Researcher: The target is a DUF559 domain-containing protein from a Hyphomonadaceae bacterium, possibly just one domain of it, and the binder is a nanobody.

Target: MRNAKTQKFARSLRNSPTKAETILWKILRNLNIEKVKFRRQHPIPPYITDFAALEIKLIIEVDGATHSTEAELMYDQARTNFLVEKGFEIIRVWNDDIYKNLSGVLEYLASRISELKQTNKQTH

Starting nanobody: DVQLQESGGGLVQAGGSLRLSCAASGSLSRLNRMGWWRQAPGKEREFVARIMGLRFPSLADSVKGRFTISIDSAENTLALQMNRLKPEDTAVYYCFADRTYDYWGQGTQVTVSS

Predicted complex (target, then binder):
């Protein structure tokens, strides 16, 4: 059985999520939403994240799952717990929404990034 | 720390309708994604319907034209209207939401008899 990195990697490299990730990356890279810079395939060992904005401790993940096993649900929970312990918030978007309603995804992401930046300003 | 509670499940004859509701302990506007998944005996939990940011609904191909997902802001609930039910729709239906963490309800049984 492959380890957890292999499972996550295979999920991230499946045809549908890979295409959706590429579409989203072009926009995150070029638009600098709220002047926030993202890194693609950013490692936070033992995990690799789809997109990370380190300045605001935000991870964006493309989610293509339409079925889940109990083991996959437990793995995702453990991964989320670890990333939160490192100070990150995670926003997940469905790959089909990237294909079918990209403008809605971008509006949604911009709203959440703006909300996160406002919270950080109040804390600092 | 969001708690989700489903209601509205039950037994219905094929061709019938049910409406599921999901109540959340906090405001739905604070959540990122919401949706409905289902799990039949011996099968994996599978996607049924979803809505992102309270505004962008989507449905699995197997339920398009029969199911509708919606938000009742006044009641702070996520709803799933299920019409023209088929025996293969029989499953436990789970409410799902996330905001960094994933939140799942305990599930409500839907049984569709021939």
């Amino acid at each position: 059985m492959r380890n957890a990195k292999t499972q996550k990697f295979a999920r991230s490299l499946r045809n549908s999520p890979t295409k959706a990730e590429t579409i989203l990356w072009k926009i995150l890279r070029n638009l600098n939403i709220e002047k926030v810079k993202f890194r693609r395939q950013h490692p936070i060992p033992p995990y690799i994240t789809d997109f990370a904005a380190l300045e605001i401790k935000l991870i964006i993940e493309v989610d293509g799952a339409t079925h889940s096993t109990e083991a996959e649900l437990m793995y995702d929970q453990a991964r989320t717990n670890f990333l939160v312990e490192k100070g990150f918030e995670i926003i997940r978007v469905w790959n089909d929404d990237i294909y079918k309603n990209l403008s809605g995804v971008l509006e949604y992401l911009a709203s959440r990034i703006s909300e996160l930046k406002q919270t950080n300003k109040q804390t600092h | 720390d969001v708690q989700l509670q489903e209601s509205g499940g039950g037994l219905v004859q094929a061709g019938g309708s049910l409406r599921l509701s999901c109540a959340a302990s906090g405001s739905l506007s604070r959540l990122n994604r919401m949706g409905w998944w289902r799990q039949a005996p011996g099968k994996e939990r599978e996607f049924v319907a979803r809505i992102m940011g309270l505004r962008f609904p989507s449905l699995a191909d197997s339920v398009k034209g029969r199911f509708t997902i919606s938000i009742d802001s006044a009641e702070n609930t996520l709803a799933l209207q299920m019409n023209r039910l088929k025996p293969e729709d029989t499953a436990v239906y789970y409410c799902f939401a996330d905001r960094t963490y994933d939140y799942w309800g305990q599930g409500t049984q839907v049984t569709v008899s021939s």

How does this design sit?

Modeller: All structures and outcomes here are computed, not measured, with each effect drawn from comparing predicted interfaces. Numbering runs sequentially along each chain, not by an antibody scheme.

The nanobody's CDR3 lies against the target strand running from E89 to W94. CDR1 and CDR2 reach that strand and the helix carrying the target's Y108, while framework residues 44 to 47 follow the target's T66 to E70. Salt bridges surround these contacts.

Researcher: The first variant is M52->F in CDR2, where methionine rests against the target's V93, W94 and Y108. What happens?

Modeller: Predicted affinity is about the same, so the starting design remains the baseline. Phenylalanine keeps those contacts and adds the target's D97 and V105. The patch seems to have room for a ring without rewarding it.

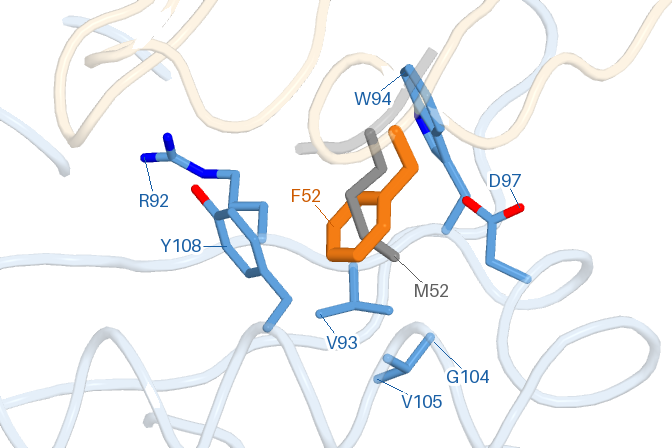
M52->F near the target's V93, W94 and Y108, with the old side chain gray, the new one orange and target residues blue. Throughout, dashed lines are the polar contacts of just the one model drawn; the text follows the consensus of the predictions, so the two can differ.

Researcher: And F96->M in CDR3? That phenylalanine only grazes the target's W94.

Modeller: It is a poorer predicted binder and is dropped. Methionine grazes the same residue, and the binder's Y101 gains a hydrogen bond to the target's N81. The contacts don't explain the decline.

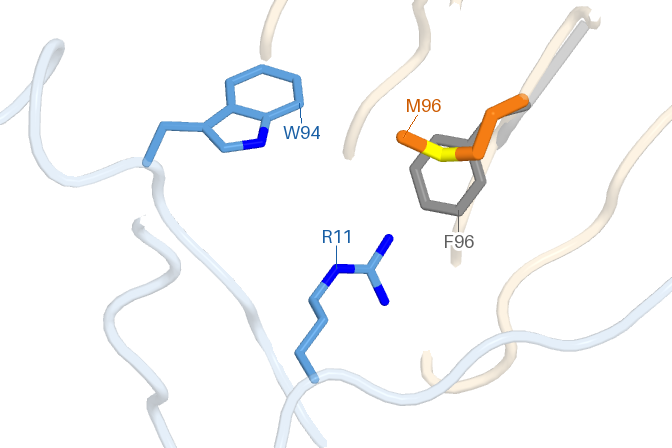
F96->M with the target's R11 and W94.

Researcher: What about M52->G with T100->N? Besides the methionine's hydrophobic contacts, this involves a CDR3 threonine that touches the target's E89 and I90 and hydrogen-bonds with I90 and R92.

Modeller: The pair is predicted to destabilize the complex severely and is discarded. The nanobody cannot be placed reliably, so there are no contacts to read. Losing the methionine side chain could matter, but the two effects can't be separated here.

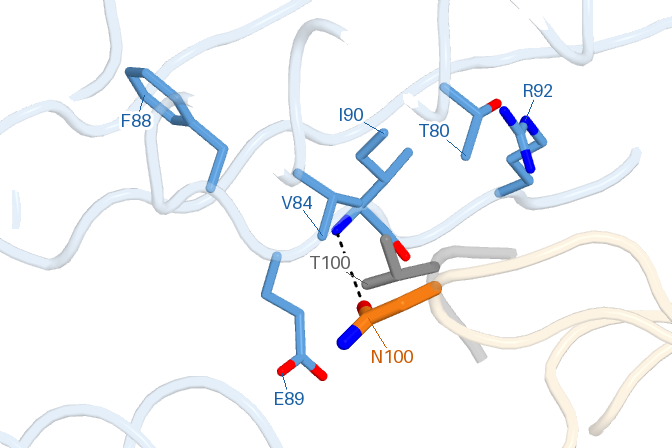
T100->N near the target's E89, I90 and R92.

Researcher: Take R33->W with R50->Y. Both arginines touch the target's W94. R33 also forms a salt bridge with the target's D63 and lies against its like-charged R92, while R50 pairs with its D96 and D97.

Modeller: Predicted affinity falls sharply, leaving the baseline in place. No dependable binding position emerges. Two bulky aromatics may crowd this area, and neither can form a salt bridge.

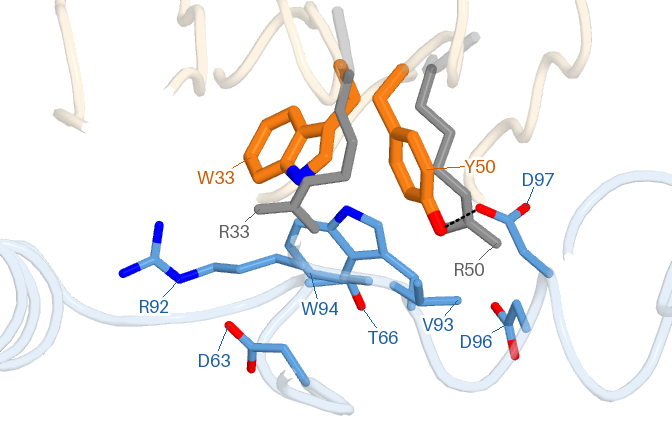
R33->W and R50->Y with the target's D63, W94, D96 and D97.

Researcher: How does R33->M fare alone, replacing the arginine beside the target's D63, R92 and W94?

Modeller: It is a much poorer predicted binder and is rejected. Methionine touches only W94, and the binder's E46 and F47 lose hydrogen bonds to the target's H67 and T66. I infer that the bridge to D63 helps seat the nanobody, outweighing any repulsion from R92.

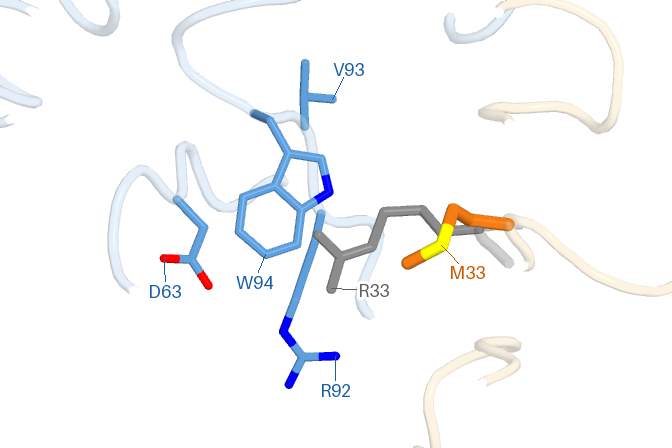
R33->M among the target's D63, R92 and W94.

Researcher: In CDR3, R99 pairs with the target's E115, close to its positive R112, and D102 pairs with its R92. What do R99->L and D102->P do together?

Modeller: They are expected to reduce affinity greatly, so neither is kept. Leucine just brushes the target's I90 and R92, proline makes no lasting contact, and the binder's E44 and E46 lose contacts too. The missing salt bridges or a proline-constrained loop could be responsible.

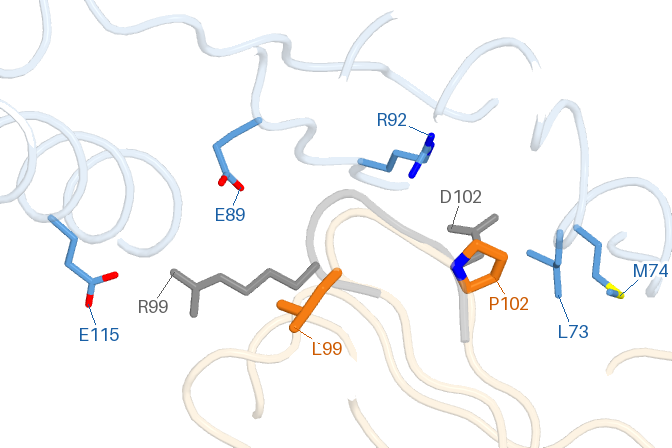
R99->L and D102->P with the target's E89, R92 and E115.

Researcher: Next is R33->Y with F56->L. The arginine bridges to the target's D63, and the CDR2 phenylalanine covers its N101 and G104.

Modeller: Predicted affinity falls, and the baseline stands. Tyrosine lies against the target's R92 and W94 without the bridge, and leucine retains only G104. The binder's R50 and R99 also lose bridges to the target's D96 and E115. Weaker charge pairing is a plausible cause, though either mutation could contribute.

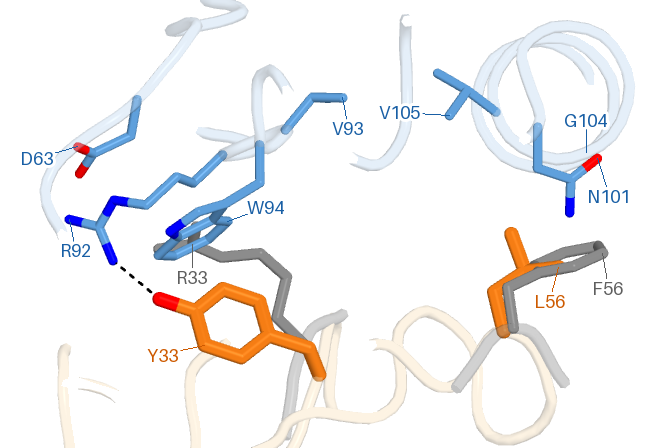
R33->Y and F56->L with the target's D63, R92, W94, N101 and G104.

Researcher: What does M52->L do to the methionine's patch, the target's V93, W94 and Y108?

Modeller: The prediction is essentially level, so methionine stays. Leucine touches the target's V105 and Y108, and the binder's Y101 gains a hydrogen bond to the target's N81. Hydrophobic bulk seems to count for more than exact shape.

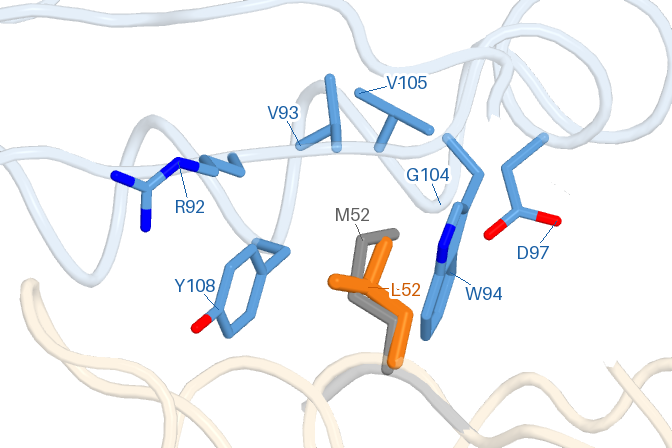
M52->L near the target's V93, V105 and Y108.

Researcher: Consider R50->S with D102->T. The arginine pairs with the target's D96 and D97, the aspartate with its R92.

Modeller: This variant is predicted to destabilize the complex and is set aside. Serine touches the target's W94, while threonine finds no consistent partner. The binder's R33 swings from the target's D63 and R92 to D97. That rearrangement may contribute, as may the bridges lost at the mutated positions.

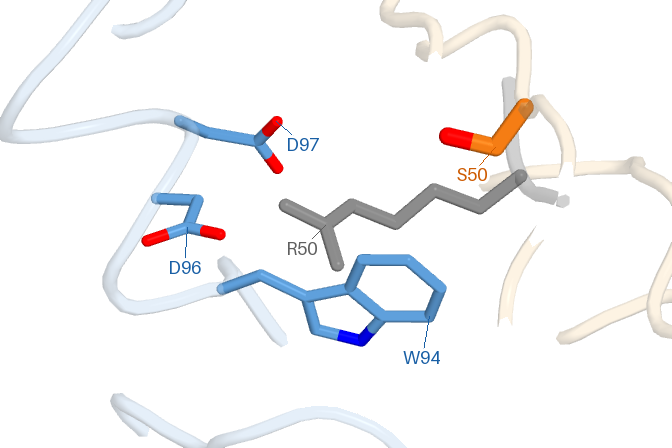
R50->S with the target's W94, D96 and D97.

Researcher: And R55->Y with T100->L? R55 forms a salt bridge with the target's E107, and T100 hydrogen-bonds along its strand at I90 and R92.

Modeller: Predicted affinity drops steeply, and both are discarded. Tyrosine rests on the target's Y108. Leucine meets the target's V84 and keeps the backbone bond to R92, but loses the bonds to I90. The binder's R45 also releases the target's S68 and E70. Hydrophobic contact apparently fails to replace these polar links.

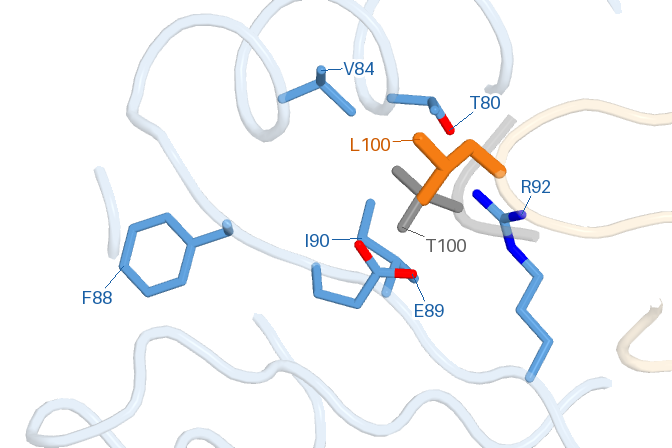
T100->L with the target's V84, I90 and R92.

Researcher: What about L31->F with T100->S? The CDR1 leucine has no regular target contact, while the threonine touches the target's E89 and I90 and bonds to I90 and R92.

Modeller: Predicted affinity rises, and both mutations enter the baseline. Phenylalanine lightly touches the target's Y108. Serine keeps the strand hydrogen bonds, including one to the I90 backbone that suits a small hydroxyl side chain. The binder's R99 switches from the target's E115 to E89. Serine may fit the strand more easily, but neither mutation can take the credit alone.

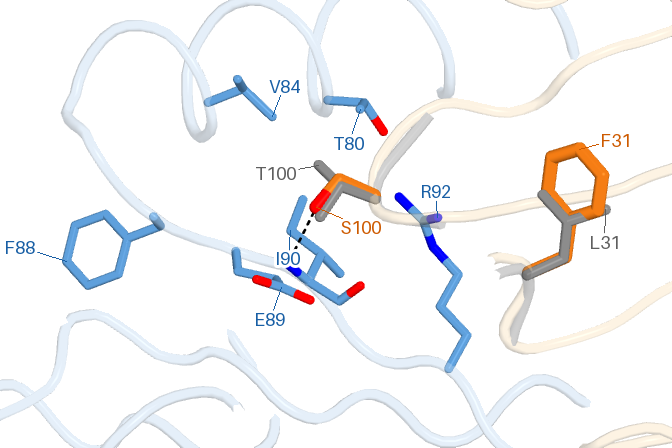
T100->S and L31->F, with the target's E89, I90 and R92 drawn.

Researcher: In this baseline, M52 touches the target's V93, V105 and Y108. What does M52->G do alone?

Modeller: It is expected to reduce affinity drastically and isn't kept. Glycine makes no sustained contact, the nanobody shifts, and its W37 and E44 leave the target's H67. Filling this hydrophobic patch probably helps position the whole binder.

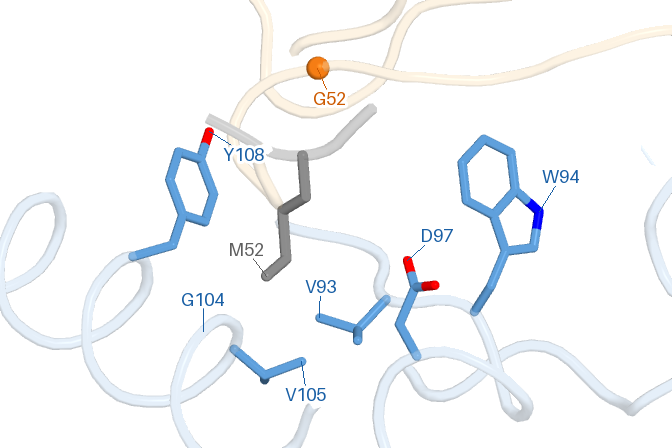
M52->G beside the target's V93, V105 and Y108.

Researcher: Suppose M52->G comes with G53->P. The methionine fills that same patch, and G53 skims the target's Y108.

Modeller: That is a far poorer predicted binder, so the baseline holds. Its placement is too uncertain to assign contacts. Proline evidently doesn't compensate for the missing side chain, though its own effect is unknown.

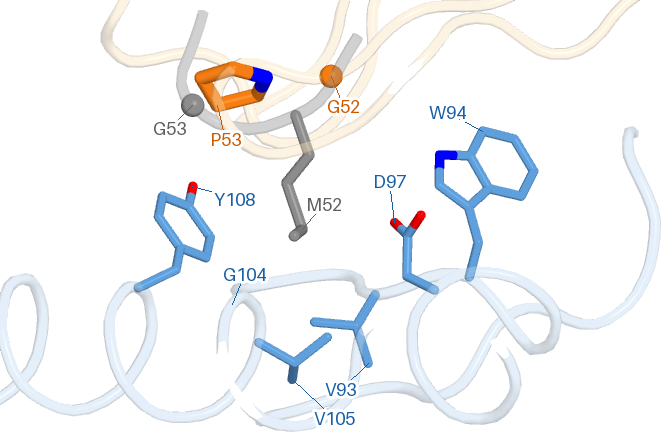
M52->G and G53->P near the target's V93, V105 and Y108.

Researcher: Now N32->L with R50->L. The CDR1 asparagine lies against the target's Y108 and hydrogen-bonds to it and R112. The arginine touches the target's W94 and pairs with D96 and D97.

Modeller: Together they are predicted to destabilize the complex strongly, and are dropped. The binder's L32 touches the target's V93 and Y108, and its L50 touches W94, without the old polar bonds. The nanobody shifts, and its R33 trades the target's D63 for D97. Lost polar anchoring is a likely cause.

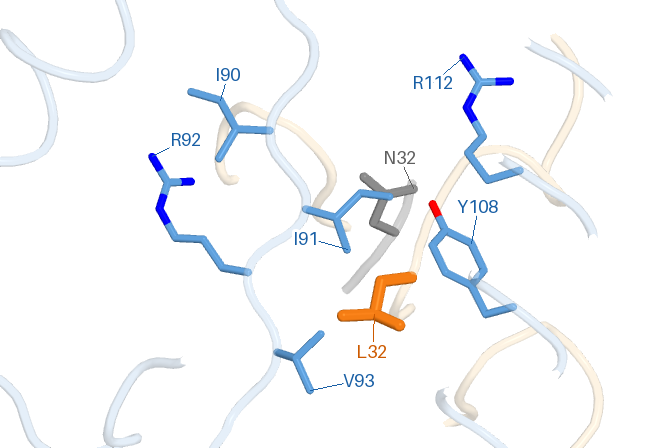
N32->L with the target's V93, Y108 and R112.

Researcher: How does M52->L fare in the current baseline, against the target's V93, V105 and Y108?

Modeller: Expected affinity hardly moves, and methionine is retained. Leucine keeps all three contacts, though the binder's F56 loses the target's N101. Again, a sizeable hydrophobic side chain seems sufficient.

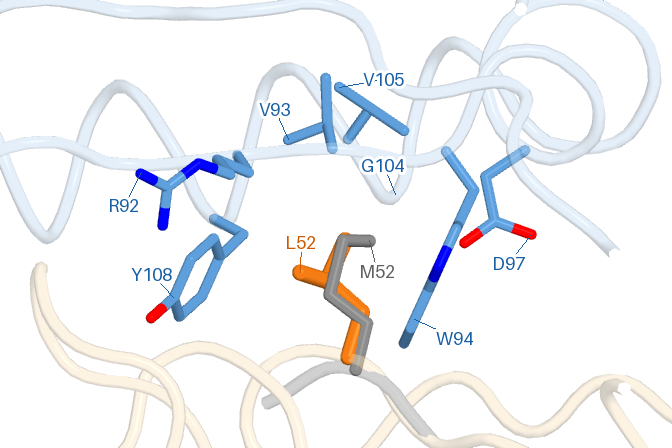
M52->L with the target's V93, W94, V105 and Y108.

Researcher: And R50->N alone, replacing the arginine that meets the target's W94, D96 and D97?

Modeller: It is about as good a predicted binder, so the baseline is unchanged. Asparagine only brushes the target's W94 and D97. The binder's N32 gains a hydrogen bond to the target's I90 backbone and its F47 reaches W94, while its R33 and E46 lose contacts. These salt bridges appear dispensable, so their loss alone may not explain the earlier paired variants.

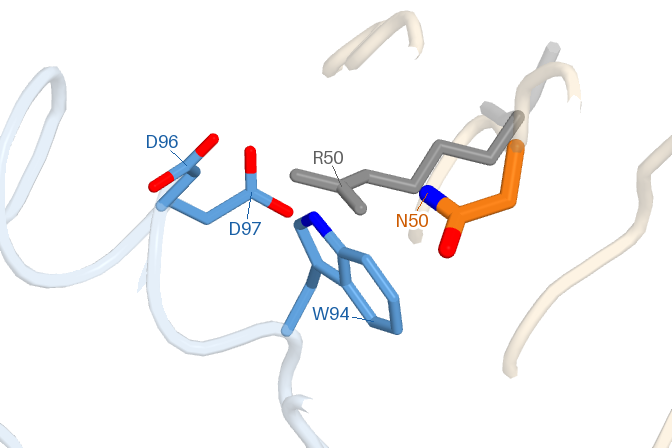
R50->N near the target's W94, D96 and D97.

Researcher: What about N32->I, where asparagine hydrogen-bonds to the target's Y108 and R112?

Modeller: Predicted affinity falls, and asparagine stays. Isoleucine nestles against the target's I91, V93 and Y108, but its side chain cannot hydrogen-bond. The binder's R33 also loses its bridge to the target's D63. This position seems to need polarity despite its hydrophobic neighbours.

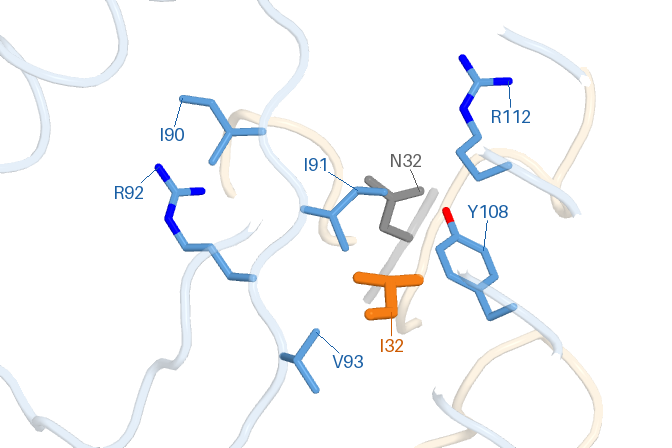
N32->I among the target's I91, V93, Y108 and R112.

Researcher: And N32->D, at the same asparagine beside the target's Y108 and R112?

Modeller: This mutation is expected to enhance affinity and joins the baseline. Aspartate keeps the contact and hydrogen bond with Y108 and forms a salt bridge with R112. The binder's S100 gains a hydrogen bond to the target's E89, while its R99 loses the bridge there. Aspartate probably works by preserving asparagine's shape while adding a complementary charge.

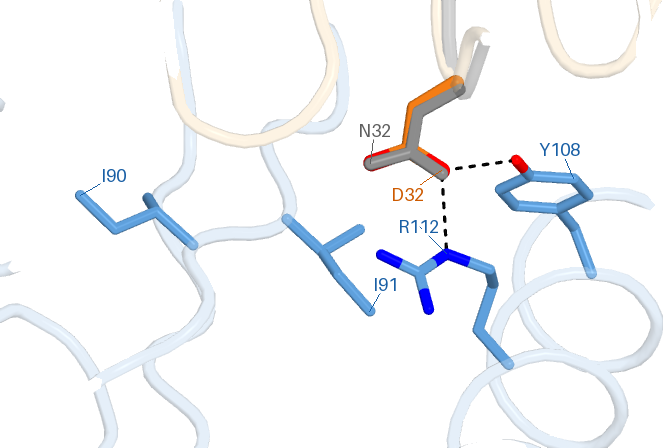
N32->D with the target's Y108 and R112.

Researcher: Which design is best overall?

Modeller: The one carrying L31->F, N32->D and T100->S. It is a far better predicted binder than the start, and its interface is modelled with confidence.

Final nanobody: DVQLQESGGGLVQAGGSLRLSCAASGSLSRFDRMGWWRQAPGKEREFVARIMGLRFPSLADSVKGRFTISIDSAENTLALQMNRLKPEDTAVYYCFADRSYDYWGQGTQVTVSS

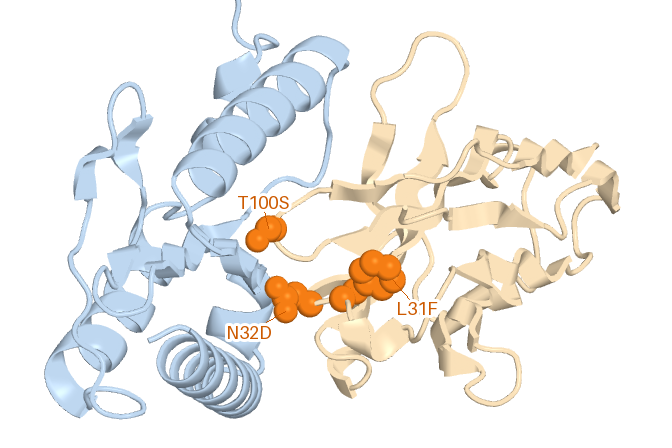
The whole final complex, with the target pale blue, the binder pale orange and side chains that differ from the start as orange spheres.

Researcher: What does this target want from a binder?

Modeller: The predictions favor aspartate at binder position 32, facing the target's Y108 and R112, and arginine at 33, paired with its D63. Position 52 needs hydrophobic bulk against the target's V93, V105 and Y108, and methionine, leucine or phenylalanine serves. Position 100 appears to suit a small hydroxyl side chain bonding to the target's strand, with serine favored alongside phenylalanine at 31. Position 50 tolerates asparagine.

The best design also keeps its framework contacts along the target's T66 to E70, and salt bridges from binder R55 to target E107 and from binder D98 and D102 to target R92, though their individual worth is untested.

The predictions argue against glycine at binder position 52, methionine at 96, and hydrophobic replacements at 32 or 33. On this surface, extra nonpolar contact tends to be a poor trade for a well-placed hydrogen bond or charge pair.